Target, NifW, the nitrogenase-stabilizing/protective protein from Anaeromyxobacter (possibly one domain of it): MGRALEAVRKLDLPRLFAYFGVEADLQRVEASRPAIAARFDAEVRELVRLCPALRERERFTLLREALRLAYEVGTRTVEGAGAAR
Starting binder, a 92-residue minibinder: SEEARERAYEDLDELIEVLISISRRARRQIESGEADAALRQFERDLEDIRRQGRRIPEAEVRQTAEGLIRRFRNVVRRAVAEVLEEQRRRRQ

Modelled complex:
């Protein structure tokens, strides 16, 4: 449990996706890194605020979905800005 | 692929199980009222989606999961607000 959380804190984004089993195009991740990271951080903070006493499995599941959302929103934002050029 | 499709449904089912577990545990801390009723309704909706299972079109699975998380946050936010209001009343 503590080992899994510590690994998440030490991983770069590609390893974070692998840890949670979230499929992602790594080129798109790199192109959108700041947007994805910022969105994921915000989602984690909100989760901790609302649900401070989660079991490890519950936390894992909710964080996985938060990462999936951060990827989708982050890549959409960056790619949409590029298309507007 | 068939494996990616299976995983999507399994992830949704796991999410539903997790949300039900959290909701039931949260209700133990809440007096009967609006927040309790909202959590019970949310749990019923979760069970309905769980029963649908693979009858949910694959293209809608991601949207379904996103919607459940959004509803969950809203319901939990309401529940927290109700608990804080009750605590304030107890100090009077």
């Amino acid at each position: 449990m503590g080992r899994a959380l510590e690994a998440v804190r030490k991983l770069d984004l590609p390893r974070l996706f692998a840890y949670f089993g979230v499929e992602a195009d790594l080129q798109r991740v790199e192109a959108s890194r700041p947007a994805i990271a910022a969105r994921f951080d915000a989602e984690v903070r909100e989760l901790v605020r609302l649900c401070p006493a989660l079991r490890e499995r519950e936390r894992f599941t909710l964080l996985r979905e938060a990462l999936r959302l951060a990827y989708e929103v982050g890549t959409r934002t960056v790619e949409g800005a590029g298309a507007a050029r | 692929s068939e494996e990616a499709r299976e995983r999507a449904y399994e992830d949704l089912d796991e999410l539903i199980e997790v949300l039900i577990s959290i909701s039931r545990r949260a209700r133990r801390q809440i007096e009967s009222g609006e927040a309790d009723a909202a959590l019970r309704q949310f749990e019923r909706d979760l069970e309905d989606i769980r029963r649908q299972g693979r009858r949910i079109p694959e293209a809608e699975v991601r949207q379904t999961a996103e919607g459940l998380i959004r509803r969950f946050r809203n319901v939990v936010r309401r529940a927290v607000a109700e608990v804080l209001e009750e605590q304030r009343r107890r100090r009077q």

NifW is thought to help shield nitrogenase from oxygen. The site sits mostly on target helices, with a short loop stretch, C51 to R55, running through it. It is a mixed surface. Acidic residues (E43, E46, E58, E65, E72) alternate with basic ones (R57, R64, R68), and L50, L54, L62 and L69 supply greasy patches between them.

The binder meets this surface with its helices 1 and 3. On helix 1, D11 and E14 pair with target R64, E17 pairs with R57, and R25 pairs with E58. I22 and V18 pack among them, and S21 hydrogen-bonds to E58. On helix 3, R62, R73 and R77 face E72, E43 and E46, while F72 rests on C51 and V76 on L50.

Nobody has measured any of this: the structures are models, and every statement about binding is a computed prediction.

Trial 1: position 76

Looked at V to M at position 76 today. Predicted call: reduces binding, and by a wide margin. The running best remains the starting design. V76 sits on binder helix 3 and packs against target L50. With M76 the model no longer settles on a pose it can trust, so no new contacts can be read. Methionine is longer and more flexible than valine, and perhaps does not suit the space beside L50.

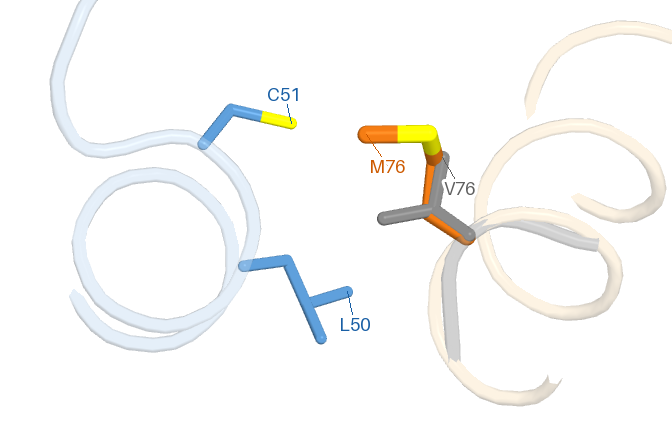
V to M at position 76 near target L50 and C51, with the old side chain gray, the new one orange and the target blue; the variant is laid onto the earlier design's pose. Here and below, any dashes link polar atoms that lie close in one sampled model; only those that persist from model to model count as bonds in the text.

Trial 2: positions 22, 75 and 77

Provided I to K at position 22, V to R at position 75 and L in place of R at position 77 are all present, the binder's predicted hold on the target loosens greatly. The running best is unchanged. I22 packs on target L54 and E58, and R77 pairs with E46 while lying near R49, a like charge. V75 has no steady contact. The variant yields no reliable pose. A plausible reason is that it puts a charge where the binder had a greasy contact and a greasy group where it had a charge pair, but the three changes cannot be separated.

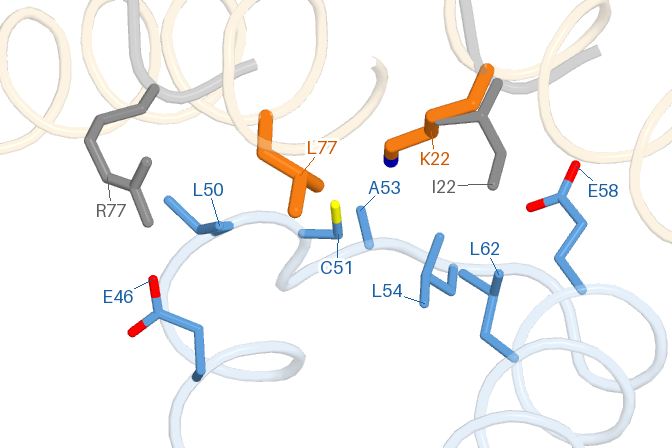
I to K at position 22 and R to L at position 77, laid onto the earlier design's pose, with target E46, L50, C51, A53, L54, E58 and L62.

Trial 3: position 11

What D to S at position 11 produces, where the target is concerned, is tighter predicted binding. S11 is carried forward in the new running best. D11, on helix 1, packs on target R64, forms salt bridges with R64 and R68, and sits close to the like-charged E65. S11 keeps only faint contact with E65 and R68, and R73 no longer packs on L50. On paper the binder gives up attractive contacts, so the contact list does not explain the gain.

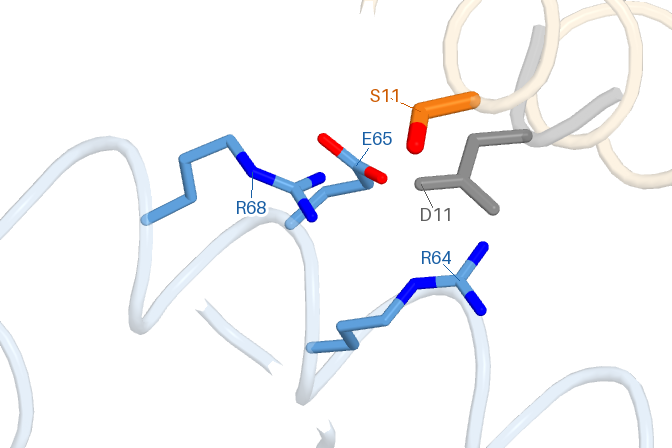
D to S at position 11, with target R64, E65 and R68.

Trial 4: positions 21, 70 and 85

Looked at S to A at position 21, R to E at position 70 and E to R at position 85 today. Predicted call: reduces binding, severely. The running best stays. Only S21 has a steady contact to lose, a hydrogen bond to target E58. R70 and E85, both on helix 3, touch nothing steadily. No dependable pose comes back. Alanine cannot replace a side-chain hydrogen bond, which may contribute, but the two charge reversals are equally open to blame.

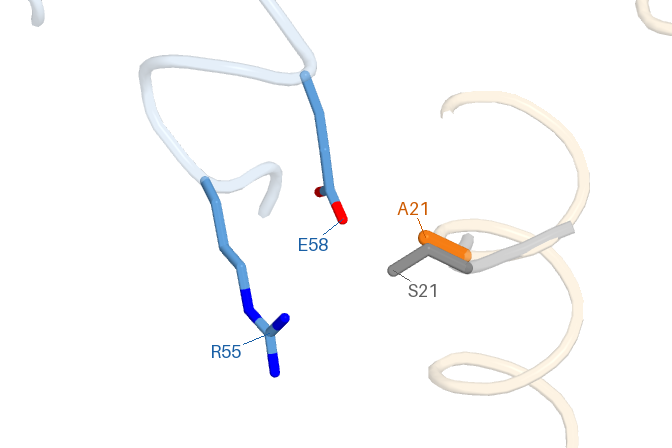
S to A at position 21, laid onto the earlier design's pose, with target R55 and E58.

Trial 5: position 63

Provided Q to R at position 63 is present, the binder's predicted hold on the target stays about the same. The running best is kept. Q63 lies on helix 3 without a steady target contact, and R63 finds none either. The added positive charge probably sits too far from the target to matter much.

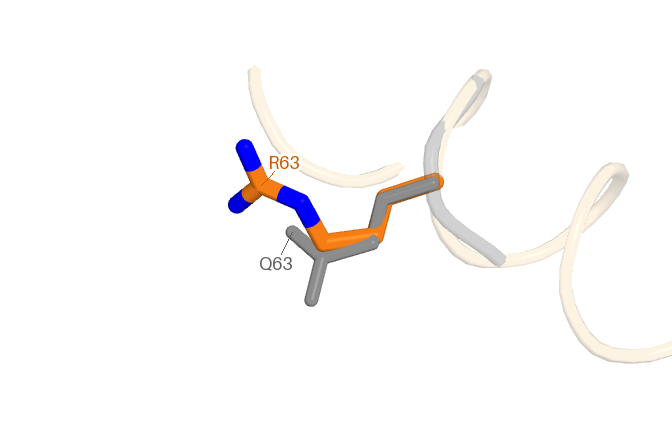
Q to R at position 63, where no target residue is close enough to be drawn.

Trial 6: positions 15, 62 and 72

What L to Y at position 15, R to S at position 62 and F to W at position 72 produce together, where the target is concerned, is much weaker predicted binding. The running best stands. L15 packs on target E65; Y15 reaches L62 as well. R62 trades its salt bridge with E72 for a hydrogen bond to the same residue, and W72 still packs on C51. The pose shifts, though, and E17 loses its salt bridge with R57 while I69 loses its packing on E65. The larger aromatic groups may push the helices out of place, though the set does not show which change matters.

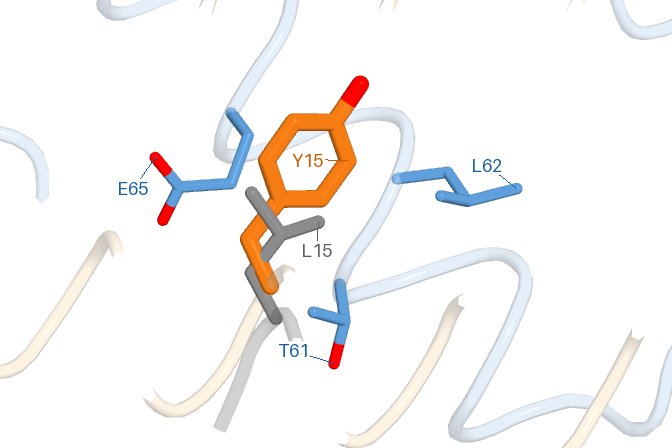
L to Y at position 15, with target T61, L62 and E65.

Trial 7: position 73

Looked at R to Q at position 73 today. Predicted call: reduces binding, by a large amount. The running best keeps R73. That arginine, on helix 3, forms a salt bridge with target E43. Q73 packs on E65 instead, in a different pose altogether. Glutamine carries no charge, so it cannot replace the ion pair, and that loss probably helps to unseat the original arrangement.

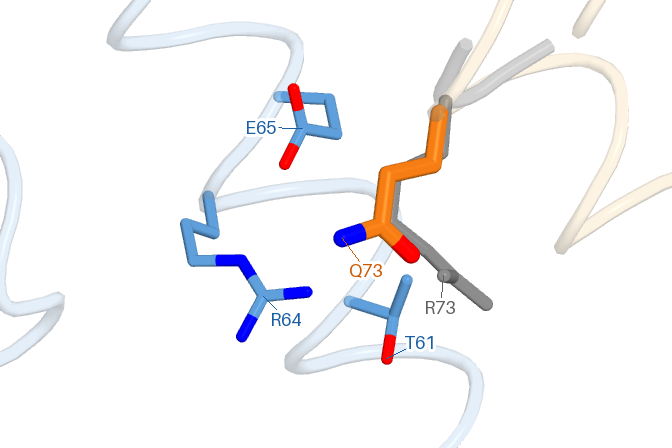
R to Q at position 73, with the old binder laid onto the new pose and target T61, R64 and E65 drawn.

Trial 8: positions 15, 22 and 73

Provided L to N at position 15, I to R at position 22 and R to H at position 73 are all present, the binder's predicted hold on the target loosens greatly. The running best does not move. L15 packs on target E65, I22 on L54 and E58, and R73 pairs with E43. The variant has no trustworthy pose, so none of the replacements can be placed. Two greasy side chains become polar or charged at once, a likely burden on the packing, but no single change can be held responsible.

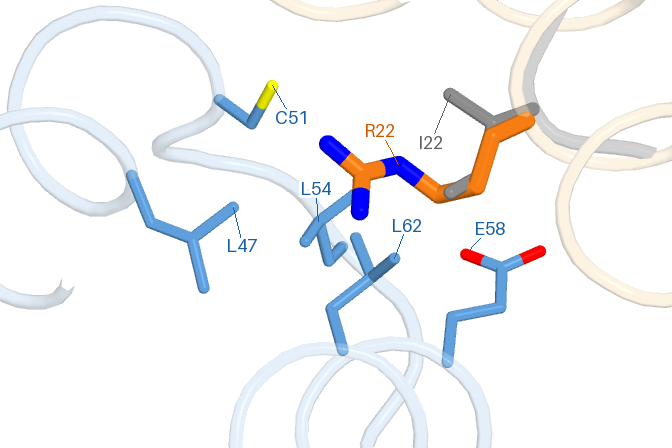
I to R at position 22, laid onto the earlier design's pose, with target L47, C51, L54, E58 and L62.

Trial 9: position 66

What E to R at position 66 produces, where the target is concerned, is essentially unaltered predicted binding. The running best keeps E66. That residue, on helix 3, packs on target L69. R66 does the same and adds a salt bridge with E72, a natural match of opposite charges. Elsewhere, S11 gains hydrogen bonds to E65 and R68, and R73 packs on L50 again. The contact list looks richer, yet the prediction barely changes, and the contacts do not say why.

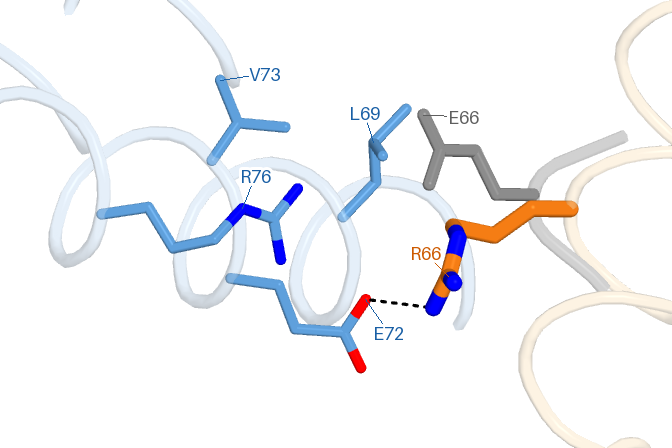
E to R at position 66, with target L69, E72, V73 and R76.

Trial 10: positions 25, 77 and 80

Looked at R to K at position 25, R to N at position 77 and V to A at position 80 today. Predicted call: reduces binding, heavily. The running best holds. K25 keeps the salt bridge with target E58 but loses the packing on R55. N77 gives up both the salt bridge with E46 and the packing on L50, gaining a hydrogen bond to R49. A80 loses a faint touch on L50. R73 regains packing on L50, while E17 loses its salt bridge with R57. Neutral asparagine cannot pair with E46, which may be part of the cost, though the trial does not isolate it.

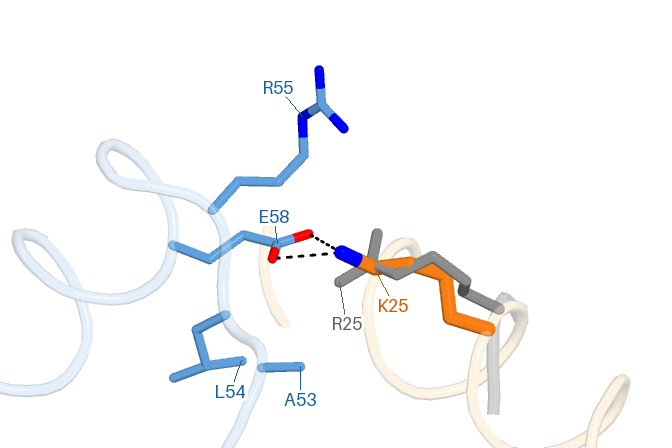
R to K at position 25, with target A53, L54, R55 and E58.

Trial 11: position 22

Provided I to L at position 22 is present, the binder's predicted hold on the target loosens greatly. The running best retains I22. Both side chains pack on target L54 and E58, so the listed contacts offer no explanation. Isoleucine and leucine are equally greasy and equal in size but branch differently, so the fit here may depend on shape as well as on greasiness.

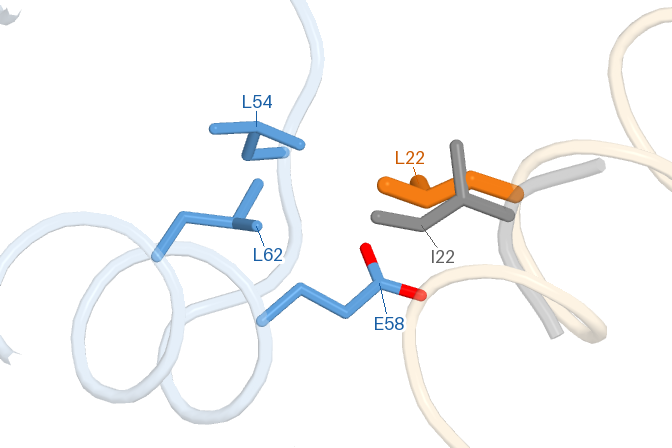
I to L at position 22, with target L54, E58 and L62.

Trial 12: positions 11, 66 and 73

What S to E at position 11, E to R at position 66 and R to K at position 73 produce together, where the target is concerned, is tighter predicted binding. All three enter the new running best. E11 takes up the contacts D11 once had: salt bridges with target R64 and R68, packing on R64, and an awkward closeness to E65. R66 packs on L69 and pairs with E72. K73 holds E43 and adds a salt bridge with E46 and packing on E46 and L50. R62 loses its salt bridge with E72, and R77 is no longer crowded by R49. The extra opposite-charge pairs may help, but the gain belongs to the set.

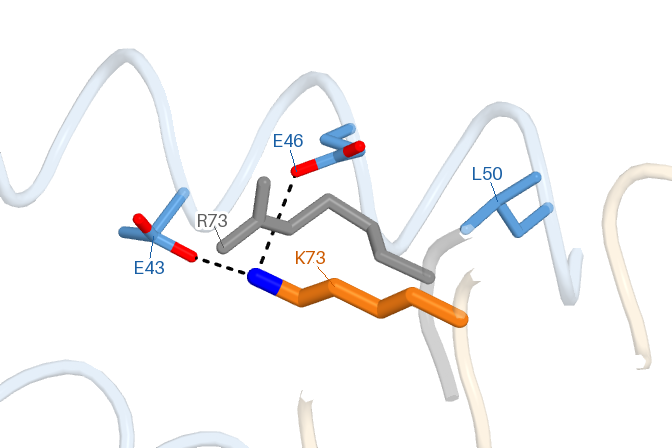
R to K at position 73, with target E43, E46 and L50.

Trial 13: positions 14, 22 and 25

Looked at E to H at position 14, I to K at position 22 and R to K at position 25 today. Predicted call: reduces binding, by a wide margin. The running best stays. E14 hydrogen-bonds to target T61 and pairs with R64, I22 packs on L54 and E58, and R25 packs on R55 and pairs with E58. No credible pose emerges with the three replacements. Putting a charged lysine in place of greasy I22 is a likely contributor, though its share cannot be separated out.

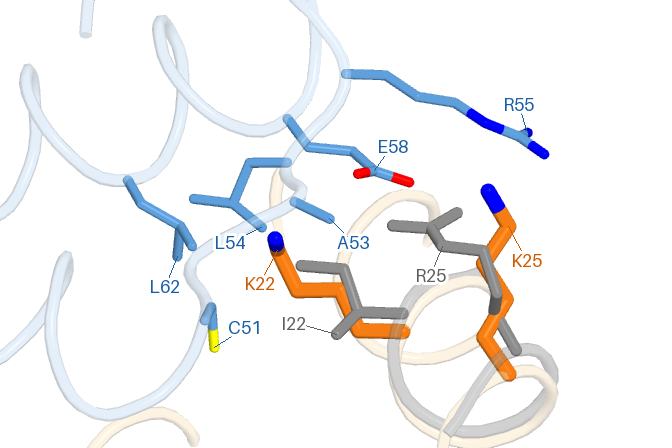
I to K at position 22 and R to K at position 25, laid onto the earlier design's pose, with target C51, A53, L54, R55, E58 and L62.

Trial 14: position 7

Provided R to N at position 7 is present, the binder's predicted hold on the target stays about where it is. The running best keeps R7. Neither residue makes a steady target contact from this part of helix 1. R28 and R77 now lie near the like-charged R55 and R49, without a visible penalty. Position 7 probably sits too far from the site for its charge to count for much.

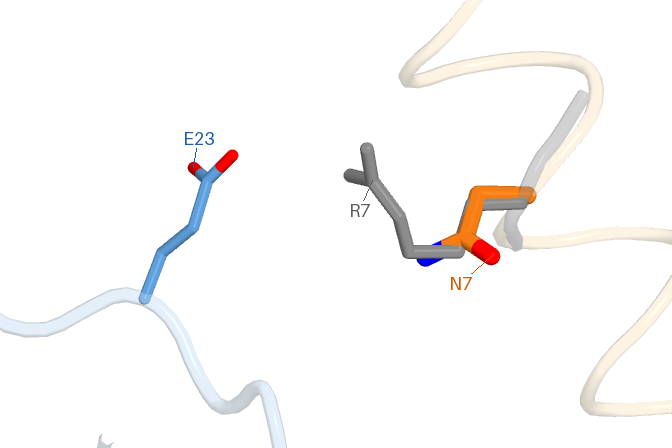
R to N at position 7, with target E23.

Trial 15: positions 14, 15 and 21

What E to R at position 14, L to I at position 15 and S to M at position 21 produce together, where the target is concerned, is much weaker predicted binding. The running best is untouched. E14 gives up its hydrogen bond to target T61 and its salt bridge with R64, and R14 only grazes R57. I15 keeps E65 but loses T61, and M21 loses the hydrogen bond to E58. The pose shifts, and E11 no longer packs on R64. Arginine at 14 puts positive charge near a basic patch, a plausible part of the trouble in a set that cannot be untangled.

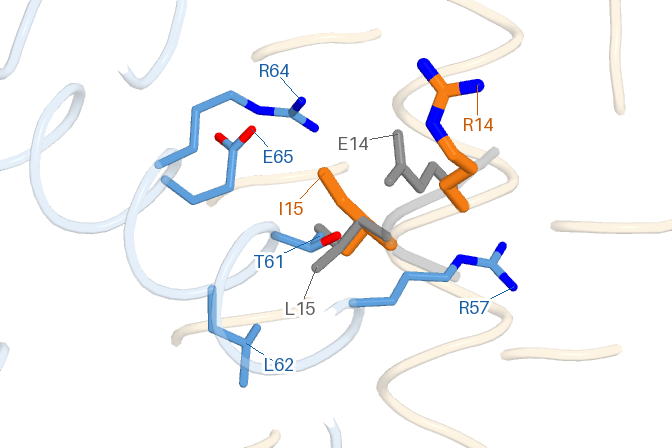
E to R at position 14 and L to I at position 15, with target R57, T61, L62, R64 and E65.

Trial 16: positions 11, 17 and 73

Looked at E to K at position 11, E to S at position 17 and K to F at position 73 today. Predicted call: reduces binding, severely. The running best remains. K11 loses the salt bridges with target R64 and R68 and now sits near R68 with the same charge. S17 loses the pairing with R57. F73 gives up E43 and E46 to pack on L47. R62 regains its salt bridge with E72 and F72 reaches L62, but L15 loses T61 and R62 loses its packing on R68. All three changes remove charges that matched the target, which probably accounts for much of the drop.

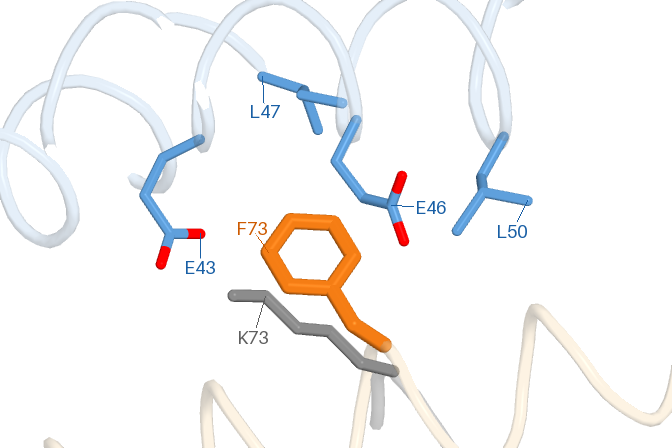
K to F at position 73, with target E43, E46, L47 and L50.

Trial 17: positions 22, 73 and 80

Provided I to A at position 22, K to R at position 73 and V to G at position 80 are all present, the binder's predicted hold on the target loosens, clearly though not drastically. The running best persists. A22 only brushes target L54 and E58. R73 keeps the salt bridge with E43 but loses E46 and L50, and G80 loses a slight contact with L50. Alanine is much smaller than isoleucine, so thinner packing is a reasonable suspect, shared with the other two changes.

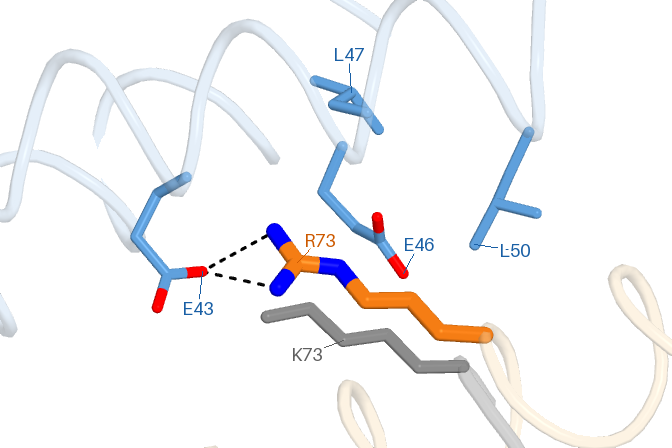
K to R at position 73, with target E43, E46, L47 and L50.

Trial 18: position 18

What V to E at position 18 produces, where the target is concerned, is nearly unaltered predicted binding. The running best keeps V18. Valine packs on target E58 and T61. E18 keeps both, adds packing and a salt bridge with R57, and comes close to the like-charged E58. E14 loses its hydrogen bond to T61. Attraction to R57 and repulsion from E58 may roughly cancel.

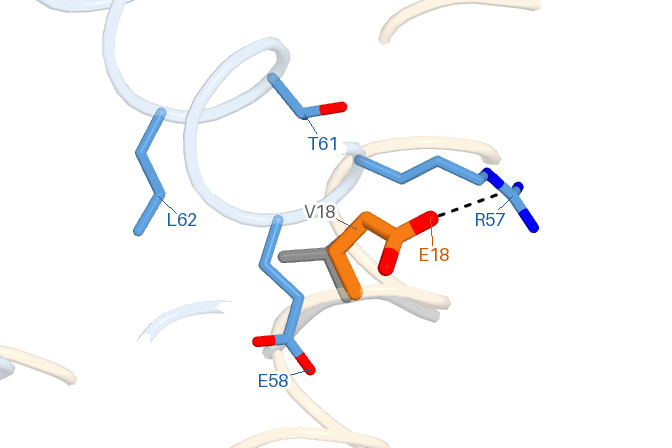
V to E at position 18, with target R57, E58, T61 and L62.

Trial 19: positions 11, 18 and 21

Looked at E to Q at position 11, V to L at position 18 and S to A at position 21 today. Predicted call: reduces binding, by a large amount. The running best is still the trial 12 design. E11 pairs with target R64 and R68, V18 packs on E58 and T61, and S21 hydrogen-bonds to E58. The variant gives no pose worth reading. Glutamine lacks the charge for those ion pairs and alanine lacks the hydrogen bond, so either loss may contribute.

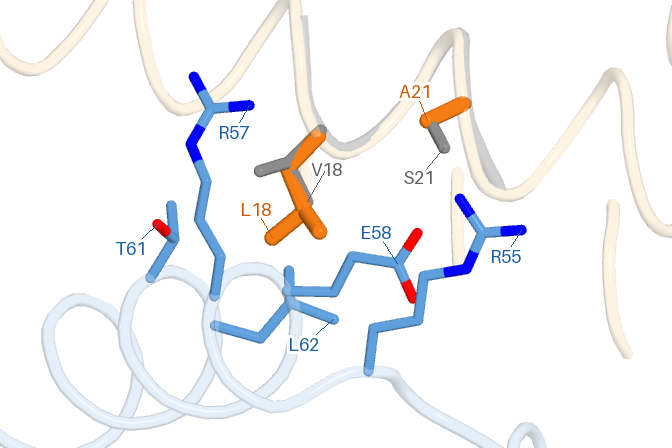
V to L at position 18 and S to A at position 21, laid onto the earlier design's pose, with target R55, R57, E58, T61 and L62.

The overall best is therefore the design from trial 12, predicted to bind better than the start. It differs by E11, R66 and K73.

Final binder: SEEARERAYEELDELIEVLISISRRARRQIESGEADAALRQFERDLEDIRRQGRRIPEAEVRQTARGLIRRFKNVVRRAVAEVLEEQRRRRQ

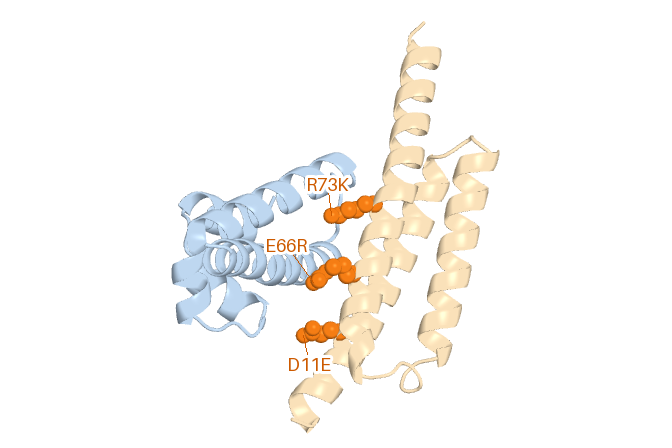
The whole final complex, target pale blue and binder pale orange, with the side chains that differ from the start as orange spheres.

What this target wants

The predictions favor a binder that answers the target's charges in kind. On helix 3, position 73 wants a basic side chain facing E43 and E46: glutamine alone costs a great deal, and lysine belongs to the best set. Position 77 looks similar, with arginine facing E46, though its replacements were tried only in company. On helix 1, acids at 14 and 17 suit R64 and R57, and a basic residue at 25 suits E58, again with evidence only from combined changes.

The greasy contacts appear exacting. Position 22 favors isoleucine against L54, since even leucine alone is predicted to be much worse. Position 76 favors valine against L50, and methionine alone fares badly. Leucine at 15 and serine at 21 also look worth keeping, with less certainty.

Other positions are more forgiving. Position 18 accepts valine or glutamate, and position 66 accepts glutamate or arginine, with little predicted change from either swap alone. Positions 7 and 63 lie away from the contacts and tolerate the changes tried. Position 11 is the puzzle: serine improves on aspartate, yet glutamate sits in the best set, so its contacts alone are a poor guide.

The things to avoid are polar or charged replacements at 22, loss of positive charge at 73, and the assumption that an extra salt bridge must help. At 66 and 18, one appears with almost no predicted benefit.